A minibinder for a lactose/cellobiose PTS IIB subunit

We start with an 86-residue minibinder that lays its second and third helices against the lactose/cellobiose-specific IIB subunit of a Lactobacillaceae phosphotransferase system (PTS). The structures are computed, so every binding effect is a prediction rather than a measurement.

Our target: MNILLACGGGMSSSILAEALSKEAQNNGVTWEVNESSIDRVEDDLQEKDYQIVLLAPQVSFRKKYIAGLAEEKGAKLVLIPMTMYTPAKAKELFQLVNKEADHEL

Our starting design: PRELEIVLNKLRDFVKELQAGKSTLTTAEQFAVVEKLNQKFVKEMEKLEDAIEASGGDKDLKRAFKKYLSRYNGLFEAFIIFIYNN

Binder helix 2 runs from target Met82 to target Phe61 and Arg62. Helix 3 also meets Phe61, then crosses the target's Gln58, Gly8 and Ser12 to reach its Pro87. We compare each design with the best so far, the incumbent.

First comes Val34Arg+Tyr84Asn. The valine touches target Met82, while the tyrosine hydrogen-bonds to the target's Ser12 backbone and lies against Ile15, Thr86 and Pro87. The pair weakens predicted binding. No reliable bound arrangement emerges, so contacts cannot tell us why.

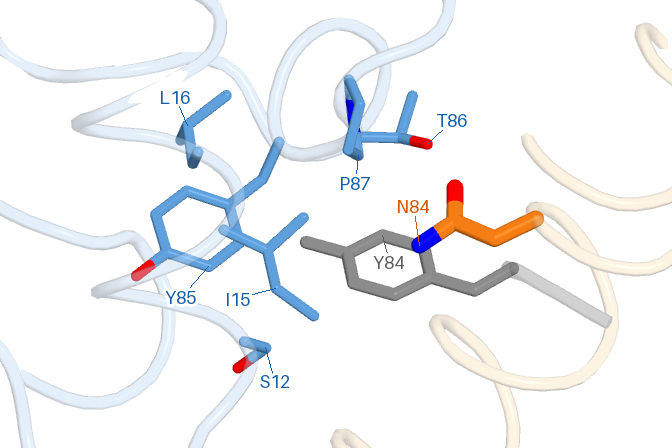
Tyr84Asn near target Ser12, Ile15 and Pro87, with the old side chain gray, the new orange and target residues blue. Each close-up shows one of several predicted models, with close polar atoms joined by dashes; the text goes by what most predictions agree on, which may be fewer bonds.

Phe76Tyr alters a ring seated among target Pro57, Gln58, Met82 and Tyr85. In the model, this is an affinity-reducing change. The binder's placement is uncertain, but this largely nonpolar site may have trouble accommodating a hydroxyl.

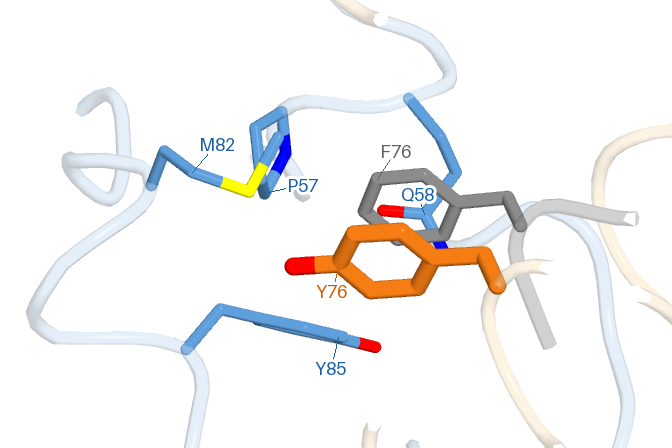
Phe76Tyr among target Pro57, Gln58, Met82 and Tyr85.

Leu69Phe replaces a helix 3 leucine resting on target Phe61. Predicted binding seems far stronger than the incumbent's, and we keep the mutation. The ring touches target Val59 as well as Phe61, probably burying more nonpolar surface.

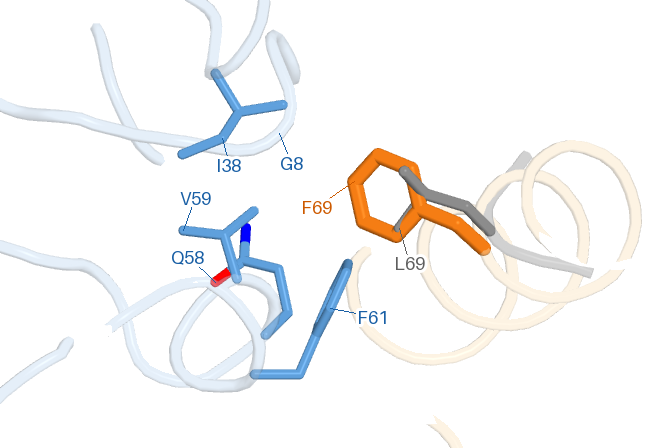
Leu69Phe beside target Val59 and Phe61.

In Glu35Asp+Tyr84Ile, we change a glutamate touching target Met82 and the tyrosine bonded to target Ser12. Computed affinity is higher, making this the incumbent. Asp35 retains its contact, while Ile84 gives up the hydrogen bond and keeps target Ile15 and Pro87. Binder Phe31 and Asn38 gain packing against target Thr86 and Pro57, respectively. Nonpolar contact may suffice at 84, though neither mutation is tested alone.

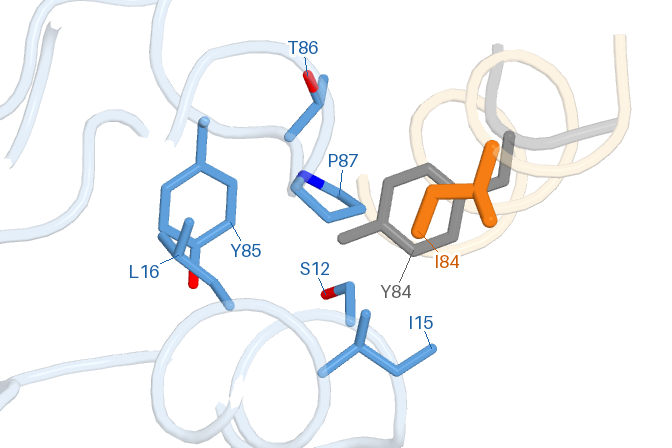
Tyr84Ile beside target Ser12, Ile15 and Pro87.

Here we examine Phe76Glu, at the ring between target Pro57, Gln58, Met82 and Tyr85. Predicted binding is greatly diminished. Glutamate hydrogen-bonds to Gln58 but loses Pro57 and Tyr85. That bond probably cannot repay the cost of removing the ring and partly burying a charge.

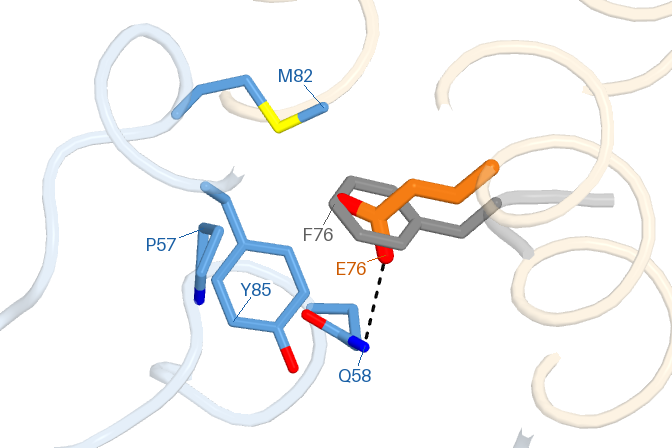
Phe76Glu among target Pro57, Gln58, Met82 and Tyr85.

Let's talk about Asp35Leu+Phe76Gln, changing the same ring and the aspartate on target Met82. It badly hurts modeled binding. Leu35 still touches Met82, but Gln76 reaches only target Gln58, and binder Asn38 loses its hydrogen bond to the target's Pro57 backbone. The ring may help seat neighboring contacts.

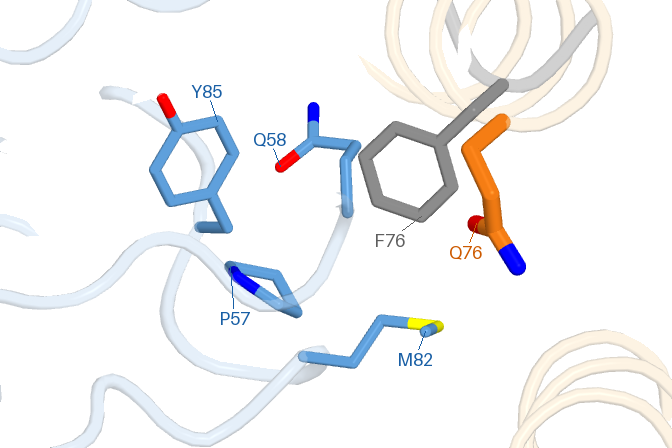
Phe76Gln among target Pro57, Gln58, Met82 and Tyr85.

Phe31Asn+Phe41His+Phe76Glu changes that ring again, along with Phe31, on target Met82, Thr83 and Thr86, and Phe41, on target Phe61. The combination sharply weakens predicted binding. There is no dependable complex to inspect, though Phe76Glu was already very costly alone.

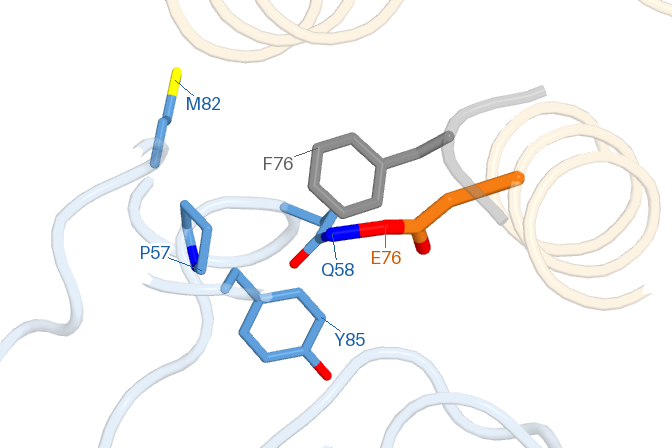
Phe76Glu with target Pro57, Gln58, Met82 and Tyr85.

Now take Glu49Val+Glu77Met. Glu49 forms a salt bridge with target Arg62, and Glu77 hydrogen-bonds to the target's Met11 and Ser12 backbone and Ser12 hydroxyl. The change is predicted to reduce affinity greatly. Val49 touches target Phe61 and Arg62, and Met77 touches target Gly10 and Met11, but this packing apparently cannot replace the carboxylates' polar bonds.

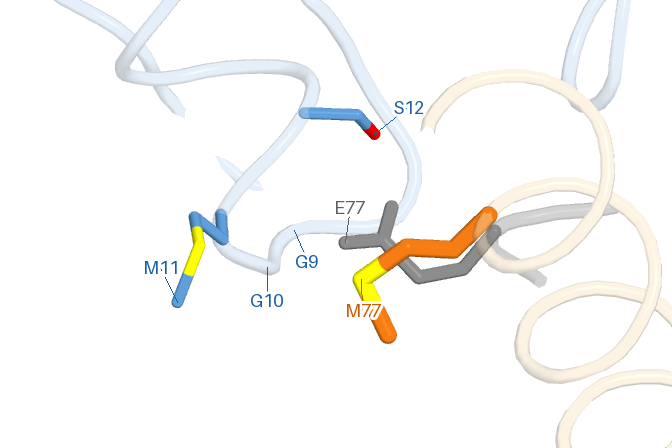
Glu77Met beside target Gly10, Met11 and Ser12.

Glu46Ile+Ile81Met replaces a glutamate against target Phe61 and an isoleucine against target Met11. Modeled binding seems stronger than the incumbent's, so both go forward. Ile46 offers Phe61 a nonpolar partner, and Met81 extends from Met11 to target Ser12 and Ile15. Either could explain the gain.

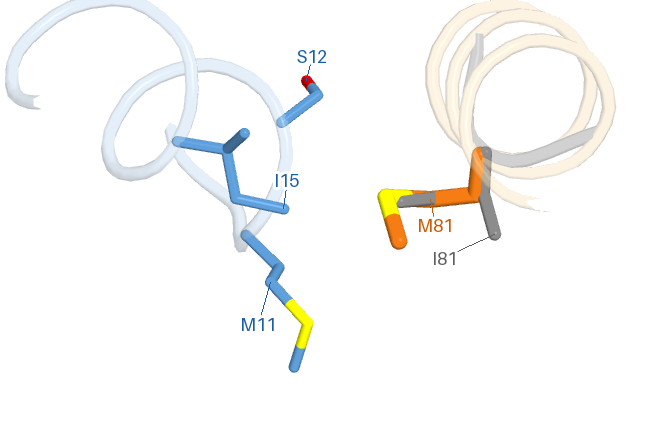
Ile81Met beside target Met11, Ser12 and Ile15.

Phe41Gln+Glu49Lys+Phe76Ser alters the ring on target Phe61, the bridge to target Arg62 and the ring beside target Pro57. Computed affinity is far lower. Gln41 and Lys49 only graze the target, and Ser76 trades its packing for a hydrogen bond to target Gln58. Lost aromatic surface and a positive charge near arginine probably both contribute.

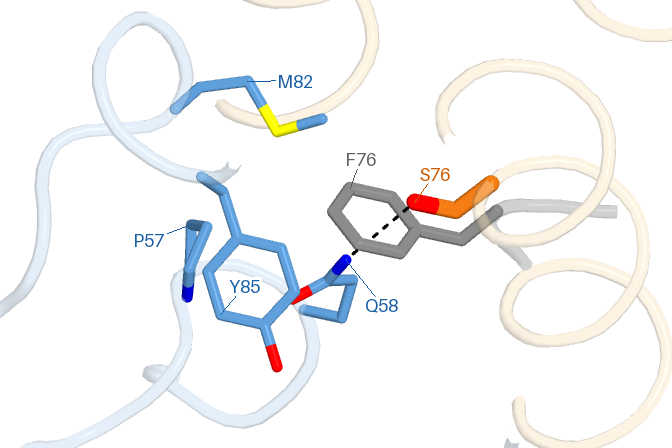
Phe76Ser among target Pro57, Gln58, Met82 and Tyr85.

Here we examine Asn73Ser+Glu77Asn+Ile84Phe. Asn73 bonds to the target backbone at Gly8, and Glu77 at Met11 and Ser12, while Ile84 touches target Ile15 and Pro87. Predicted binding is much diminished. Phe84 keeps those partners, but Ser73 scarcely reaches Gly8, and Asn77 holds Ser12 while losing Met11. The shorter side chains probably leave this hydrogen-bond network incomplete.

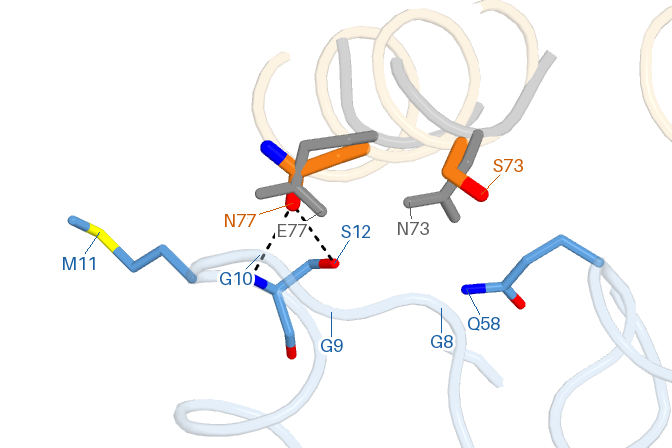
Asn73Ser+Glu77Asn along target Gly8 through Ser12.

Let's talk about Phe41Trp+Asn73Trp, at the contacts with target Phe61 and Gly8. It hurts predicted binding. Yet Trp41 adds a bond to the target backbone at Gln58, and Trp73 bonds to it at Gly8 and Gly9. Binder Phe65 loses target Arg62, but the contacts do not clearly explain the result.

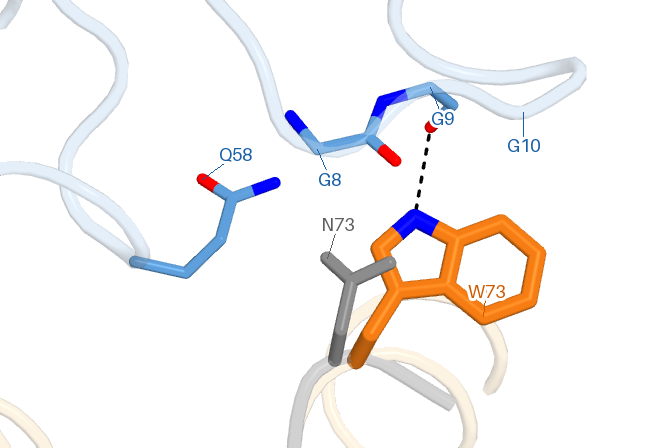
Asn73Trp beside target Gly8, Gly9 and Gly10.

Met45Ala+Phe65Leu shrinks two residues on target Phe61, the latter also touching target Arg62. This has essentially no effect on predicted binding, and the incumbent stays. Both replacements still reach Phe61, and new contacts, including a hydrogen bond from binder Asn73 to target Gln58, may offset the lost bulk.

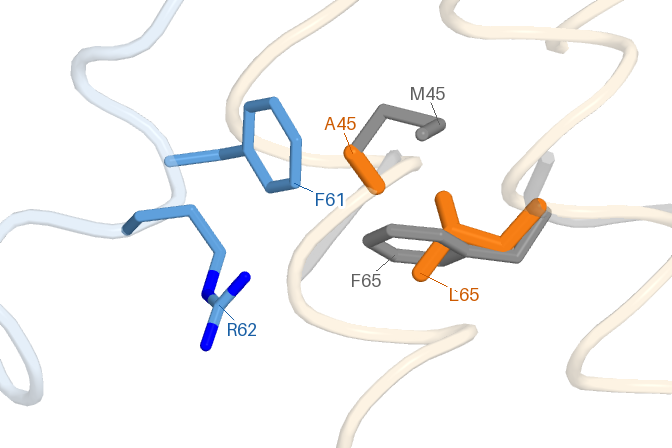
Met45Ala+Phe65Leu beside target Phe61 and Arg62.

Consider Leu8Val+Phe65Trp+Phe69Tyr. Leu8, in helix 1, has no steady target contact. Both rings touch target Phe61, with Phe65 also on target Arg62 and Phe69 on target Val59. The model makes this an affinity-enhancing change, and it becomes the incumbent. Val8 stays out of the interface, while both new rings reach target Ile38, and binder Glu49 adds packing against Phe61 and Arg62. Broader coverage is a plausible reason, though we cannot credit any one mutation.

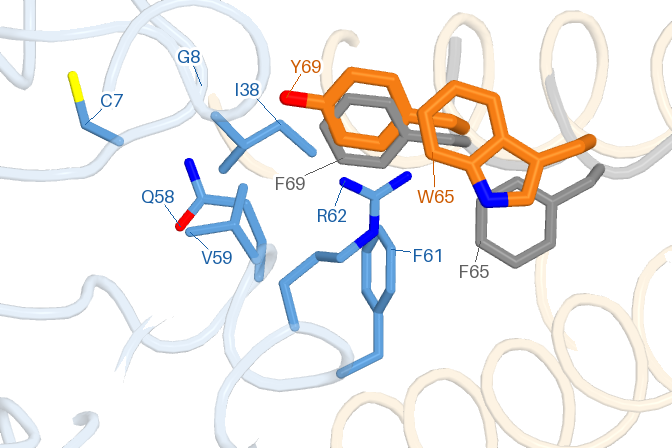
Phe65Trp+Phe69Tyr beside target Ile38, Val59 and Phe61.

Asn38Leu+Asn73Lys replaces asparagines bonded to the target backbone at Pro57 and Gly8, with Asn73 now also bonding to target Gln58. Predicted binding seems weaker than the incumbent's. Leu38 keeps its packing without the bond, and Lys73 only brushes its partners, suggesting that these hydrogen bonds matter.

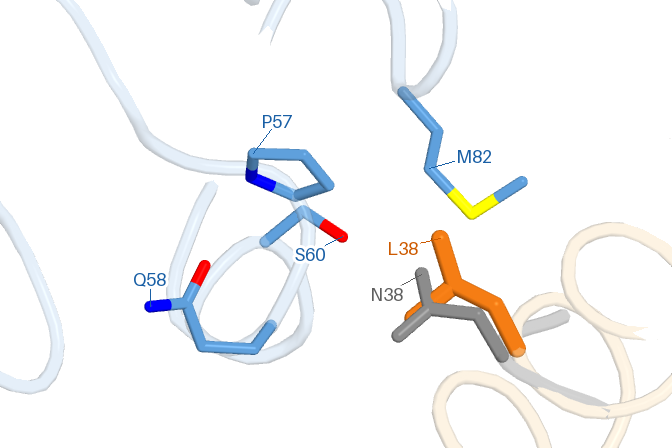
Asn38Leu beside target Pro57 and Met82.

Lys16Glu reverses a charge on helix 1, where the lysine makes no lasting target contact. Computed affinity is similar, and the incumbent stays. Glutamate makes no lasting contact either, which probably explains the indifference.

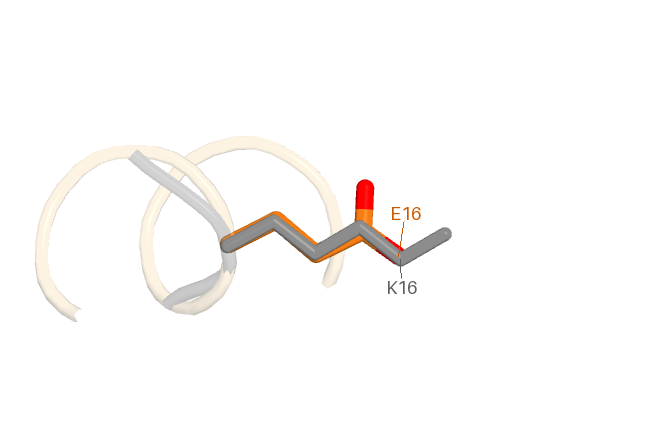
Lys16Glu, with no target residue close enough to show.

The best design overall carries Leu8Val+Glu35Asp+Glu46Ile+Phe65Trp+Leu69Tyr+Ile81Met+Tyr84Ile. Its interface is confidently modeled, and its predicted binding is far better than the starting design's.

Its sequence: PRELEIVVNKLRDFVKELQAGKSTLTTAEQFAVVDKLNQKFVKEMIKLEDAIEASGGDKDLKRAWKKYYSRYNGLFEAFIMFIINN

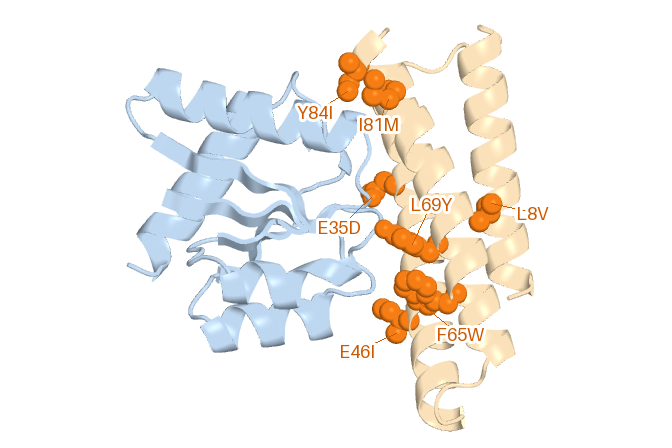
The final complex, with the target pale blue, the binder pale orange and side chains that differ from the start as orange spheres.

So what does this target want? The predictions favor phenylalanine at binder position 76, against target Pro57, Gln58, Met82 and Tyr85, and an aromatic ring at 69, against target Val59 and Phe61. On the evidence of combined mutations, they also favor Ile46 and Trp65 around target Phe61, and Met81 and Ile84 near target Ile15, although smaller residues at 45 and 65 are tolerated together.

Around that packing, they favor well-placed polar groups on the binder: Glu77 at target Met11 and Ser12, Glu49 opposite target Arg62, and Asn38 and Asn73 on the target backbone. They argue against polar replacements at 76, even tyrosine, against combinations that strip out those polar bonds, and against assuming that extra bulk or extra hydrogen bonds must help.